We start with an antibody Fv set against a DUF3253 domain-containing protein from Methylovirgula sp. 4M-Z18. The heavy chain rests on two helices, and the light chain meets the end of one, where it runs into a loop.

Here is the target, possibly one domain of the full protein: MDDILIAMCADVGAEKTIDPIAAAKAAGEARGGDELAWRSLLTEVRQTAVGLARQGKLVIYRKGKPADPDDFRGVYRIGLPRSE

And here is the starting design: VH: DVQLQESGPSLVKPSQTLSLTCSVTGDSISNSVWSWIRKFPGNRLEYMGYVFGKGTAVYNPSLKSRISITRDTSKNQYYLDLNSVTTEDTATYYCANIAKGYWGQGTLVTVSA VL: DIVLTQSPATLSVTPGNSVSLSCRASQSVSNYLHWYQQKSHESPRLLIKATSQRMSGIPSRFSGSGSGTDFTLSINSVETEDFGMYFCQQLYSFPFTFGGGTKLEIK

Predicted complex (target, then binder):
Amino acid sequence: MDDILIAMCADVGAEKTIDPIAAAKAAGEARGGDELAWRSLLTEVRQTAVGLARQGKLVIYRKGKPADPDDFRGVYRIGLPRSE
Amino acid sequence: DVQLQESGPSLVKPSQTLSLTCSVTGDSISNSVWSWIRKFPGNRLEYMGYVFGKGTAVYNPSLKSRISITRDTSKNQYYLDLNSVTTEDTATYYCANIAKGYWGQGTLVTVSA
Amino acid sequence: DIVLTQSPATLSVTPGNSVSLSCRASQSVSNYLHWYQQKSHESPRLLIKATSQRMSGIPSRFSGSGSGTDFTLSINSVETEDFGMYFCQQLYSFPFTFGGGTKLEIK
Repeated sequence: MDDILIAMCADVGAEKTIDPIAAAKAAGEARGGDELAWRSLLTEVRQTAVGLARQGKLVIYRKGKPADPDDFRGVYRIGLPRSE
Repeated sequence: DVQLQESGPSLVKPSQTLSLTCSVTGDSISNSVWSWIRKFPGNRLEYMGYVFGKGTAVYNPSLKSRISITRDTSKNQYYLDLNSVTTEDTATYYCANIAKGYWGQGTLVTVSA
Repeated sequence: DIVLTQSPATLSVTPGNSVSLSCRASQSVSNYLHWYQQKSHESPRLLIKATSQRMSGIPSRFSGSGSGTDFTLSINSVETEDFGMYFCQQLYSFPFTFGGGTKLEIK
């Protein structure tokens, strides 16, 4: 899971973010699942994103702004750390 | 009816780059996850890496400094480049889509002086 | 990397008898485990995905079970076409490693 989140974030660049659903779909397919396998992966995507954000490798974004990985709710996106 | 076929040289010299092509018919490589896997003498299999989405690739950390996986969606082909090969890279190379159970026939690549 | 240990390395069986092949993971892979058959000079053939989901066209004598770290491929009433190599693969954590294989051979 870690590698796919990092690779997807790197591919879109630091000025863009990725959708957790898109990450779950890619992980489900990489794991040999069918088209609907991604729904069961959304919790793992969130937990992985939180772990990587605690390590400073990725950032959780809400409404275009960094969010606290230990205290956020609702719709979120994932991206690279930015200079600012 | 989906078919995957590996093509490329069967003999590569040490220190050169091993380059392979996977040609896919019957399905589009623009969707799904497309992989390279190799089988060493002695029946050991290694998952080398994959490409998905708009060309995003993920590589086995043991190969990350040497491996590149790319694709050309207009030709419906994806590629393996493995740099700085040694005799330890002698293996049968497969292209595959694991989720759909598609495998190429495999191509033996021998690395020898 | 997650290590998959397959046992036995070689399994000799008389056709008509049933066998079980073991795959043990060094850490939990949940249910993300596939089973492959590979005959000499052929590509791997996916038999079972996600522990127990038999692929279309695979005979019902093949079944998979287990979870977490311990997985079993069962072949009821082995047929002569079943002889060959069997591999497990985990798809939980990249790199998606394979077991060392079990050779199924005629006794």

Every structure and every effect on binding comes from a prediction model's assessment of the interface, and nothing is measured. Residues are numbered sequentially along each chain, not by an antibody scheme.

In CDR-H2, heavy-chain Phe52 lies against target Ile4, Met8 and Ala26, while heavy-chain Thr56 touches target Ala7 and hydrogen-bonds to Asp11. Heavy-chain Val33 and Tyr50 join light-chain Phe96 around target Ala30. Next door, target Arg31 is met by light-chain Tyr32, Leu91 and Tyr92, and heavy-chain Ala99 sits on Gly32 in the target's loop.

Our first mutant has aspartate in place of heavy-chain Ser32 and tyrosine in place of light-chain Leu91. It scores far below the starting design, which stays the incumbent, our best so far. Ser32, in CDR-H1, only grazes target Glu29. Leu91, in CDR-L3, packs against target Arg31 and hydrogen-bonds to it through the backbone. The mutant has no reliable pose, so charge repulsion from Glu29 and crowding at Arg31 are both guesses, and we cannot separate the edits.

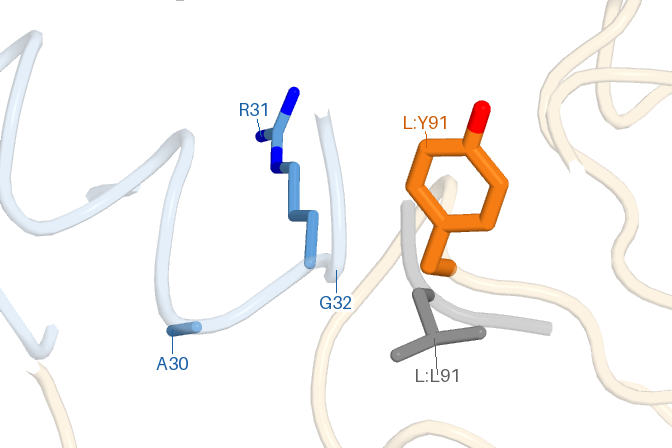
Tyrosine (orange) in place of light-chain Leu91 (gray), with target Ala30, Arg31 and Gly32 in blue. Each close-up shows one of several predicted models, with close polar atoms joined by dashes; some don't hold up in repeat predictions, and the text doesn't count them.

Now take tryptophan in place of heavy-chain Phe52, with asparagine in place of light-chain Leu91. The pair is predicted to impair binding. Phe52 covers a hydrophobic patch where a larger ring may not fit, and asparagine offers target Arg31 less nonpolar surface than leucine does. Either could matter, but the new contacts are too uncertain to read.

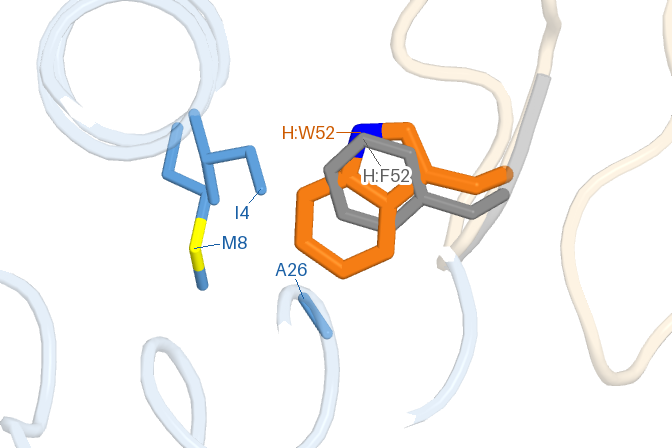
Tryptophan in place of heavy-chain Phe52, beside target Ile4, Met8 and Ala26.

With tryptophan in place of heavy-chain Ala99, in CDR-H3, we get a large predicted loss. Alanine's methyl group lies against target Gly32, and touching a glycine means approaching the backbone itself. The mutant cannot be placed with confidence, and a reasonable inference is that an indole has no room there.

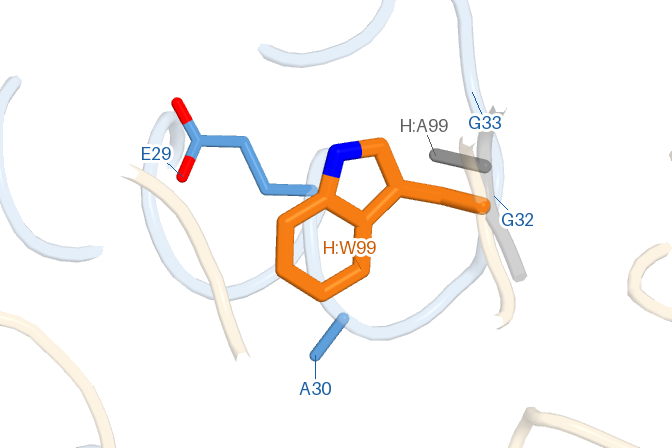
Tryptophan in place of heavy-chain Ala99, with target Glu29, Ala30, Gly32 and Gly33.

Next come two light-chain edits, asparagine in place of His34 and isoleucine in place of Leu91. This mutant ranks far lower than the incumbent. His34, in CDR-L1, just brushes target Arg31 and Gly32, though it might help support the neighbouring loops. Isoleucine branches closer to the backbone than leucine and might sit differently against Arg31. Without a dependable pose, neither explanation is established.

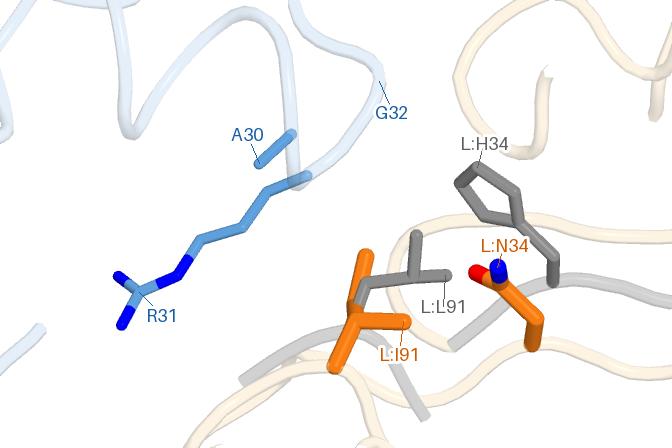
Isoleucine in place of light-chain Leu91 and asparagine in place of light-chain His34, near target Ala30, Arg31 and Gly32.

What about serine in place of heavy-chain Ala99? It is predicted to be harmless, ranking about level with the incumbent. Serine lies against target Gly32 as alanine does. Taken with the tryptophan result, this suggests that size matters more here than polarity. Alanine stays.

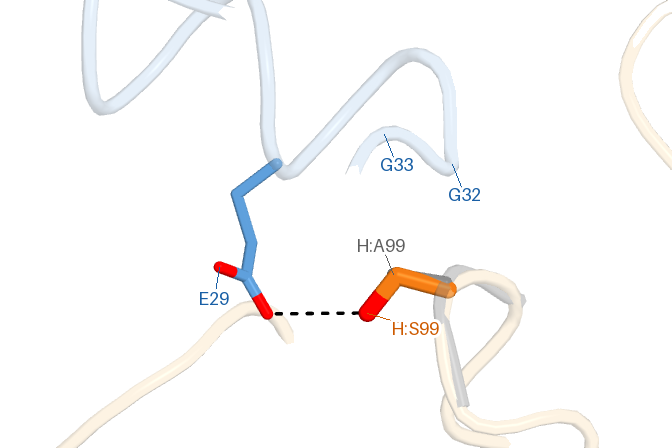
Serine in place of heavy-chain Ala99, with target Glu29, Gly32 and Gly33.

Phenylalanine in place of heavy-chain Thr56 scores below the incumbent. Threonine touches target Ala7 and Asp11 and hydrogen-bonds to the latter. The ring lies on Met8 and Asp11 instead, and heavy-chain Val58 picks up contact with target Asp3, but the hydrogen bond is gone. The new packing probably fails to make up for leaving a carboxylate without its partner.

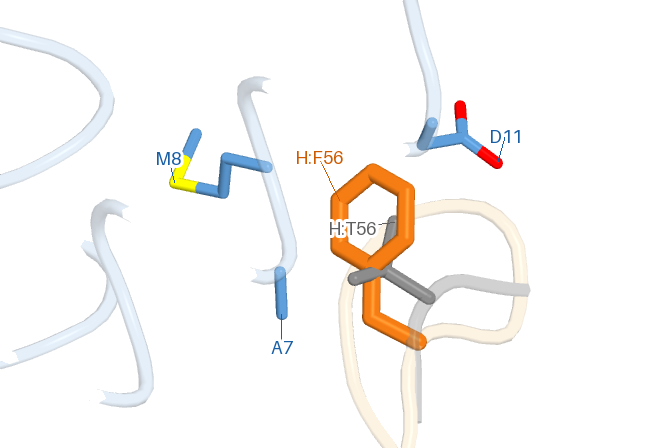
Phenylalanine in place of heavy-chain Thr56, beside target Ala7, Met8 and Asp11.

Back in CDR-L3, tryptophan in place of light-chain Leu91 is predicted to be very harmful. This time the edit stands alone, so the loss belongs to this position. Leucine's fit against target Arg31 gives way to no convincing arrangement, plausibly because the double ring is too bulky.

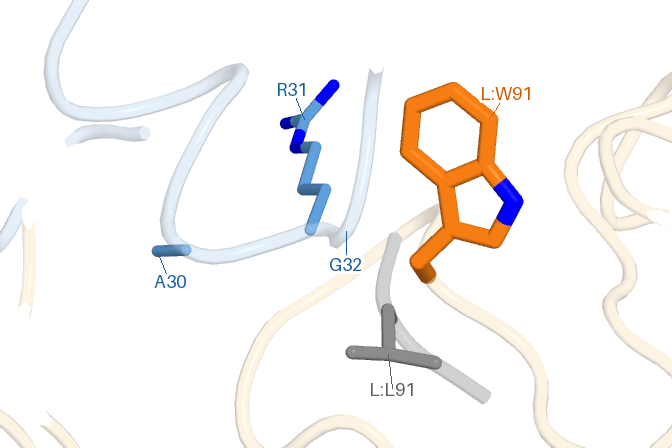
Tryptophan in place of light-chain Leu91, with target Ala30, Arg31 and Gly32.

In CDR-H2, we now have leucine in place of heavy-chain Phe52 and tyrosine in place of heavy-chain Val58. Together they give a large predicted loss. Leucine may cover less of the patch formed by target Ile4, Met8 and Ala26, while tyrosine may crowd target Asp3, Ile4 and Ala7, which valine only skims. No trustworthy pose emerges to distinguish these possibilities.

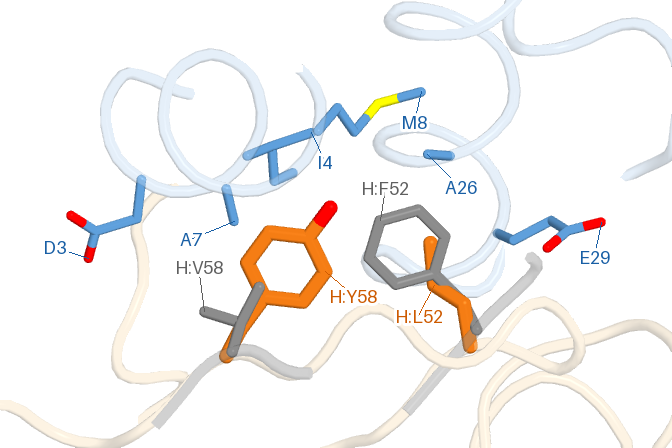
Tyrosine in place of heavy-chain Val58 and leucine in place of heavy-chain Phe52, with target Asp3, Ile4, Ala7, Met8, Ala26 and Glu29.

The next mutant carries tryptophan in place of light-chain Tyr32 and tyrosine in place of light-chain Phe96. It ranks higher than the incumbent. In CDR-L1, the tryptophan keeps the old contact with target Arg31 and extends to Gly33. In CDR-L3, the new tyrosine sits on target Ala30 as phenylalanine does. Broader coverage of the loop is a tempting explanation, but neither edit can claim the gain alone. Both go forward in the new incumbent.

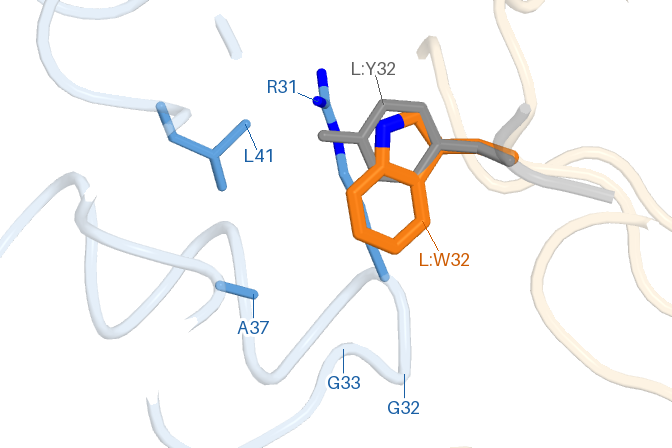
Tryptophan in place of light-chain Tyr32, with target Arg31, Gly32, Gly33, Ala37 and Leu41.

On that background, threonine in place of heavy-chain Ser32 leaves the ranking essentially unchanged. Both residues make only glancing contact with target Glu29, so the added methyl group seems to find little to do. We keep serine.

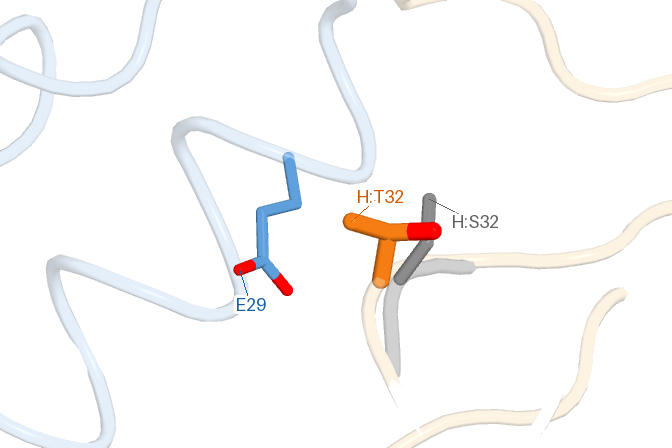
Threonine in place of heavy-chain Ser32, near target Glu29.

Now consider aspartate in place of light-chain Leu91. It is predicted to impair binding severely. You might expect a salt bridge with target Arg31, yet the complex has no well-defined pose. Arginine also offers a hydrocarbon stem and a flat face for packing, and leucine may suit those surfaces better than a short carboxylate that is costly to take out of water.

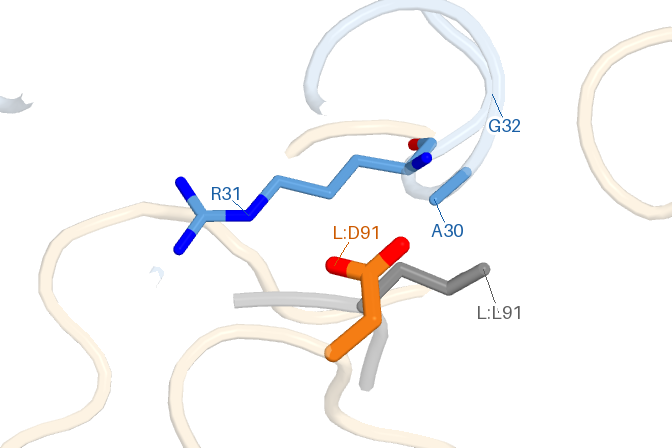
Aspartate in place of light-chain Leu91, with target Ala30, Arg31 and Gly32.

Arginine in place of heavy-chain Val58 ranks lower than the incumbent. Where valine hardly reaches target Asp3 and Ala7, arginine does settle against Asp3. But packing is lost elsewhere: heavy-chain Tyr50 on target Ile4, heavy-chain Thr56 on target Asp11, and light-chain Tyr92 on target Arg31. Accommodating the long side chain appears to disturb the wider fit.

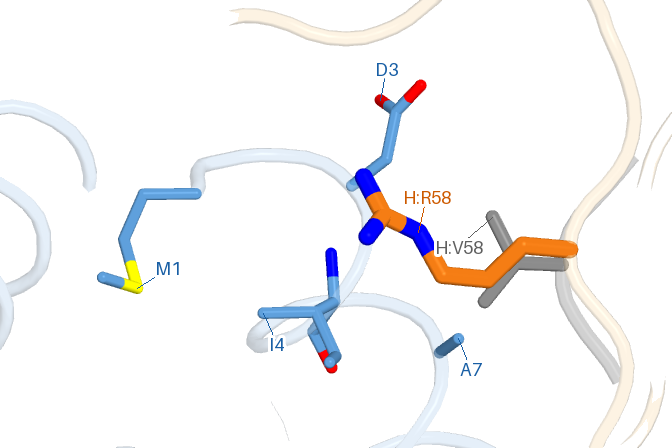
Arginine in place of heavy-chain Val58, beside target Met1, Asp3, Ile4 and Ala7.

With glycine in place of light-chain Tyr92, in CDR-L3, we get a predicted gain. In the incumbent, tyrosine both leans on target Arg31 and hydrogen-bonds to it through the backbone. Glycine keeps only the bond. The ring is evidently dispensable, and perhaps a more flexible backbone settles around the arginine more easily. This mutant becomes the incumbent.

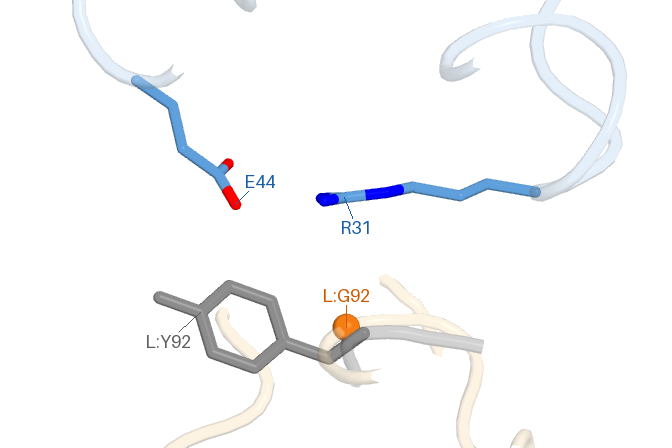
Glycine in place of light-chain Tyr92, with target Arg31 and Glu44.

Further along that loop, glycine in place of light-chain Phe94 is predicted to improve binding. Phenylalanine presses against target Asp3, which glycine scarcely contacts. Heavy-chain Ser32 also loses a hydrogen bond that it makes to target Glu29 in the incumbent, and heavy-chain Phe52 comes off target Met8. These losses do not explain a gain, though taking a hydrophobic ring away from a carboxylate may help. The edit is carried forward.

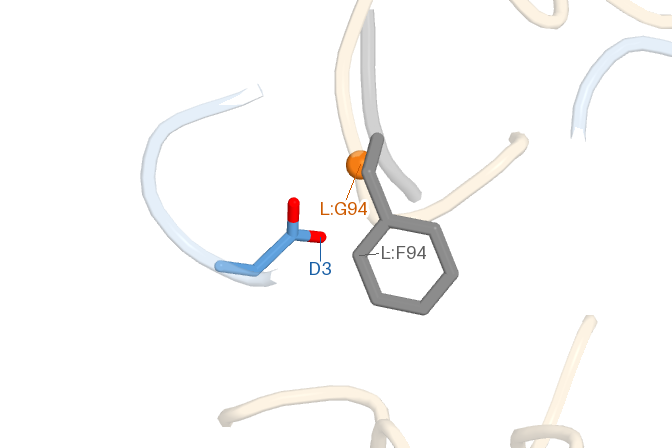
Glycine in place of light-chain Phe94, near target Asp3.

Then we have phenylalanine in place of light-chain Leu91, which scores below the incumbent. The new residue retains both the packing and the backbone hydrogen bond with target Arg31, and it reaches Ala30 too. Heavy-chain Ser32 regains its bond to target Glu29, and heavy-chain Phe52 returns to target Met8. However, light-chain Gly92 loses its backbone bond to Arg31, which may outweigh those additions. Leucine stays.

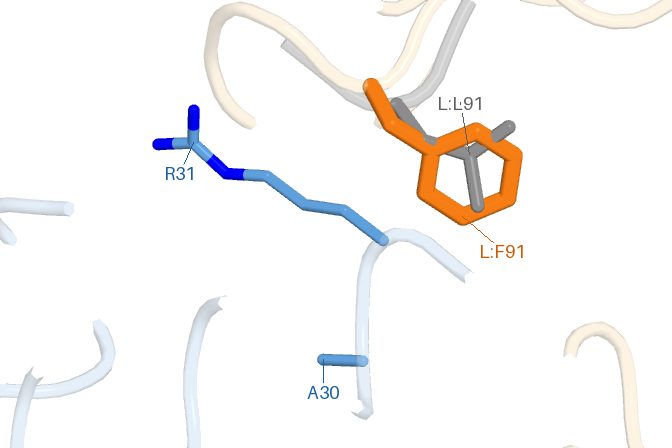
Phenylalanine in place of light-chain Leu91, with target Ala30 and Arg31.

Our best design therefore has four edits, all in the light chain: tryptophan in place of Tyr32, glycine in place of Tyr92, glycine in place of Phe94, and tyrosine in place of Phe96. It scores far above the start, and its interface is confidently predicted.

Here is its sequence: VH: DVQLQESGPSLVKPSQTLSLTCSVTGDSISNSVWSWIRKFPGNRLEYMGYVFGKGTAVYNPSLKSRISITRDTSKNQYYLDLNSVTTEDTATYYCANIAKGYWGQGTLVTVSA VL: DIVLTQSPATLSVTPGNSVSLSCRASQSVSNWLHWYQQKSHESPRLLIKATSQRMSGIPSRFSGSGSGTDFTLSINSVETEDFGMYFCQQLGSGPYTFGGGTKLEIK

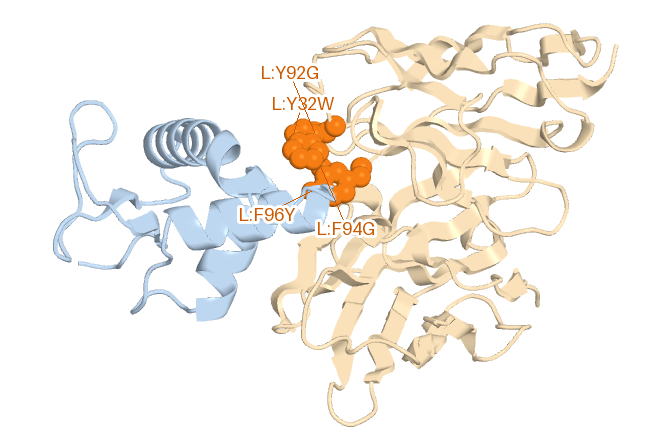
The whole final complex, with the target pale blue, the binder pale orange, and side chains that differ from the start as orange spheres.

So what does this target want from a binder? The predictions favor a close fit around target Ala30, Arg31 and Gly32. Arg31 takes backbone hydrogen bonds from light-chain positions 91 and 92, with leucine preferred at the first and glycine at the second. Light-chain Trp32 and Tyr96 are favored as a pair, the tryptophan spanning target Arg31, Gly33 and Leu41, and the tyrosine joining heavy-chain Val33 and Tyr50 on target Ala30. Target Gly32 suits a small neighbour, alanine or serine, at heavy-chain 99, and its backbone takes a hydrogen bond from light-chain framework Lys49.

Along the target's first helix, the predictions favor a small hydrogen-bonding residue at heavy-chain 56, opposite target Asp11, with compact valine at heavy-chain 58 and glycine at light-chain 94 near target Asp3. Heavy-chain Phe52 remains on target Ala26, though no mutant tests it alone. They disfavor large rings at heavy-chain 56 and 99, arginine at heavy-chain 58, and aromatic or acidic replacements for light-chain Leu91, even where an opposite charge or an extra contact looks inviting.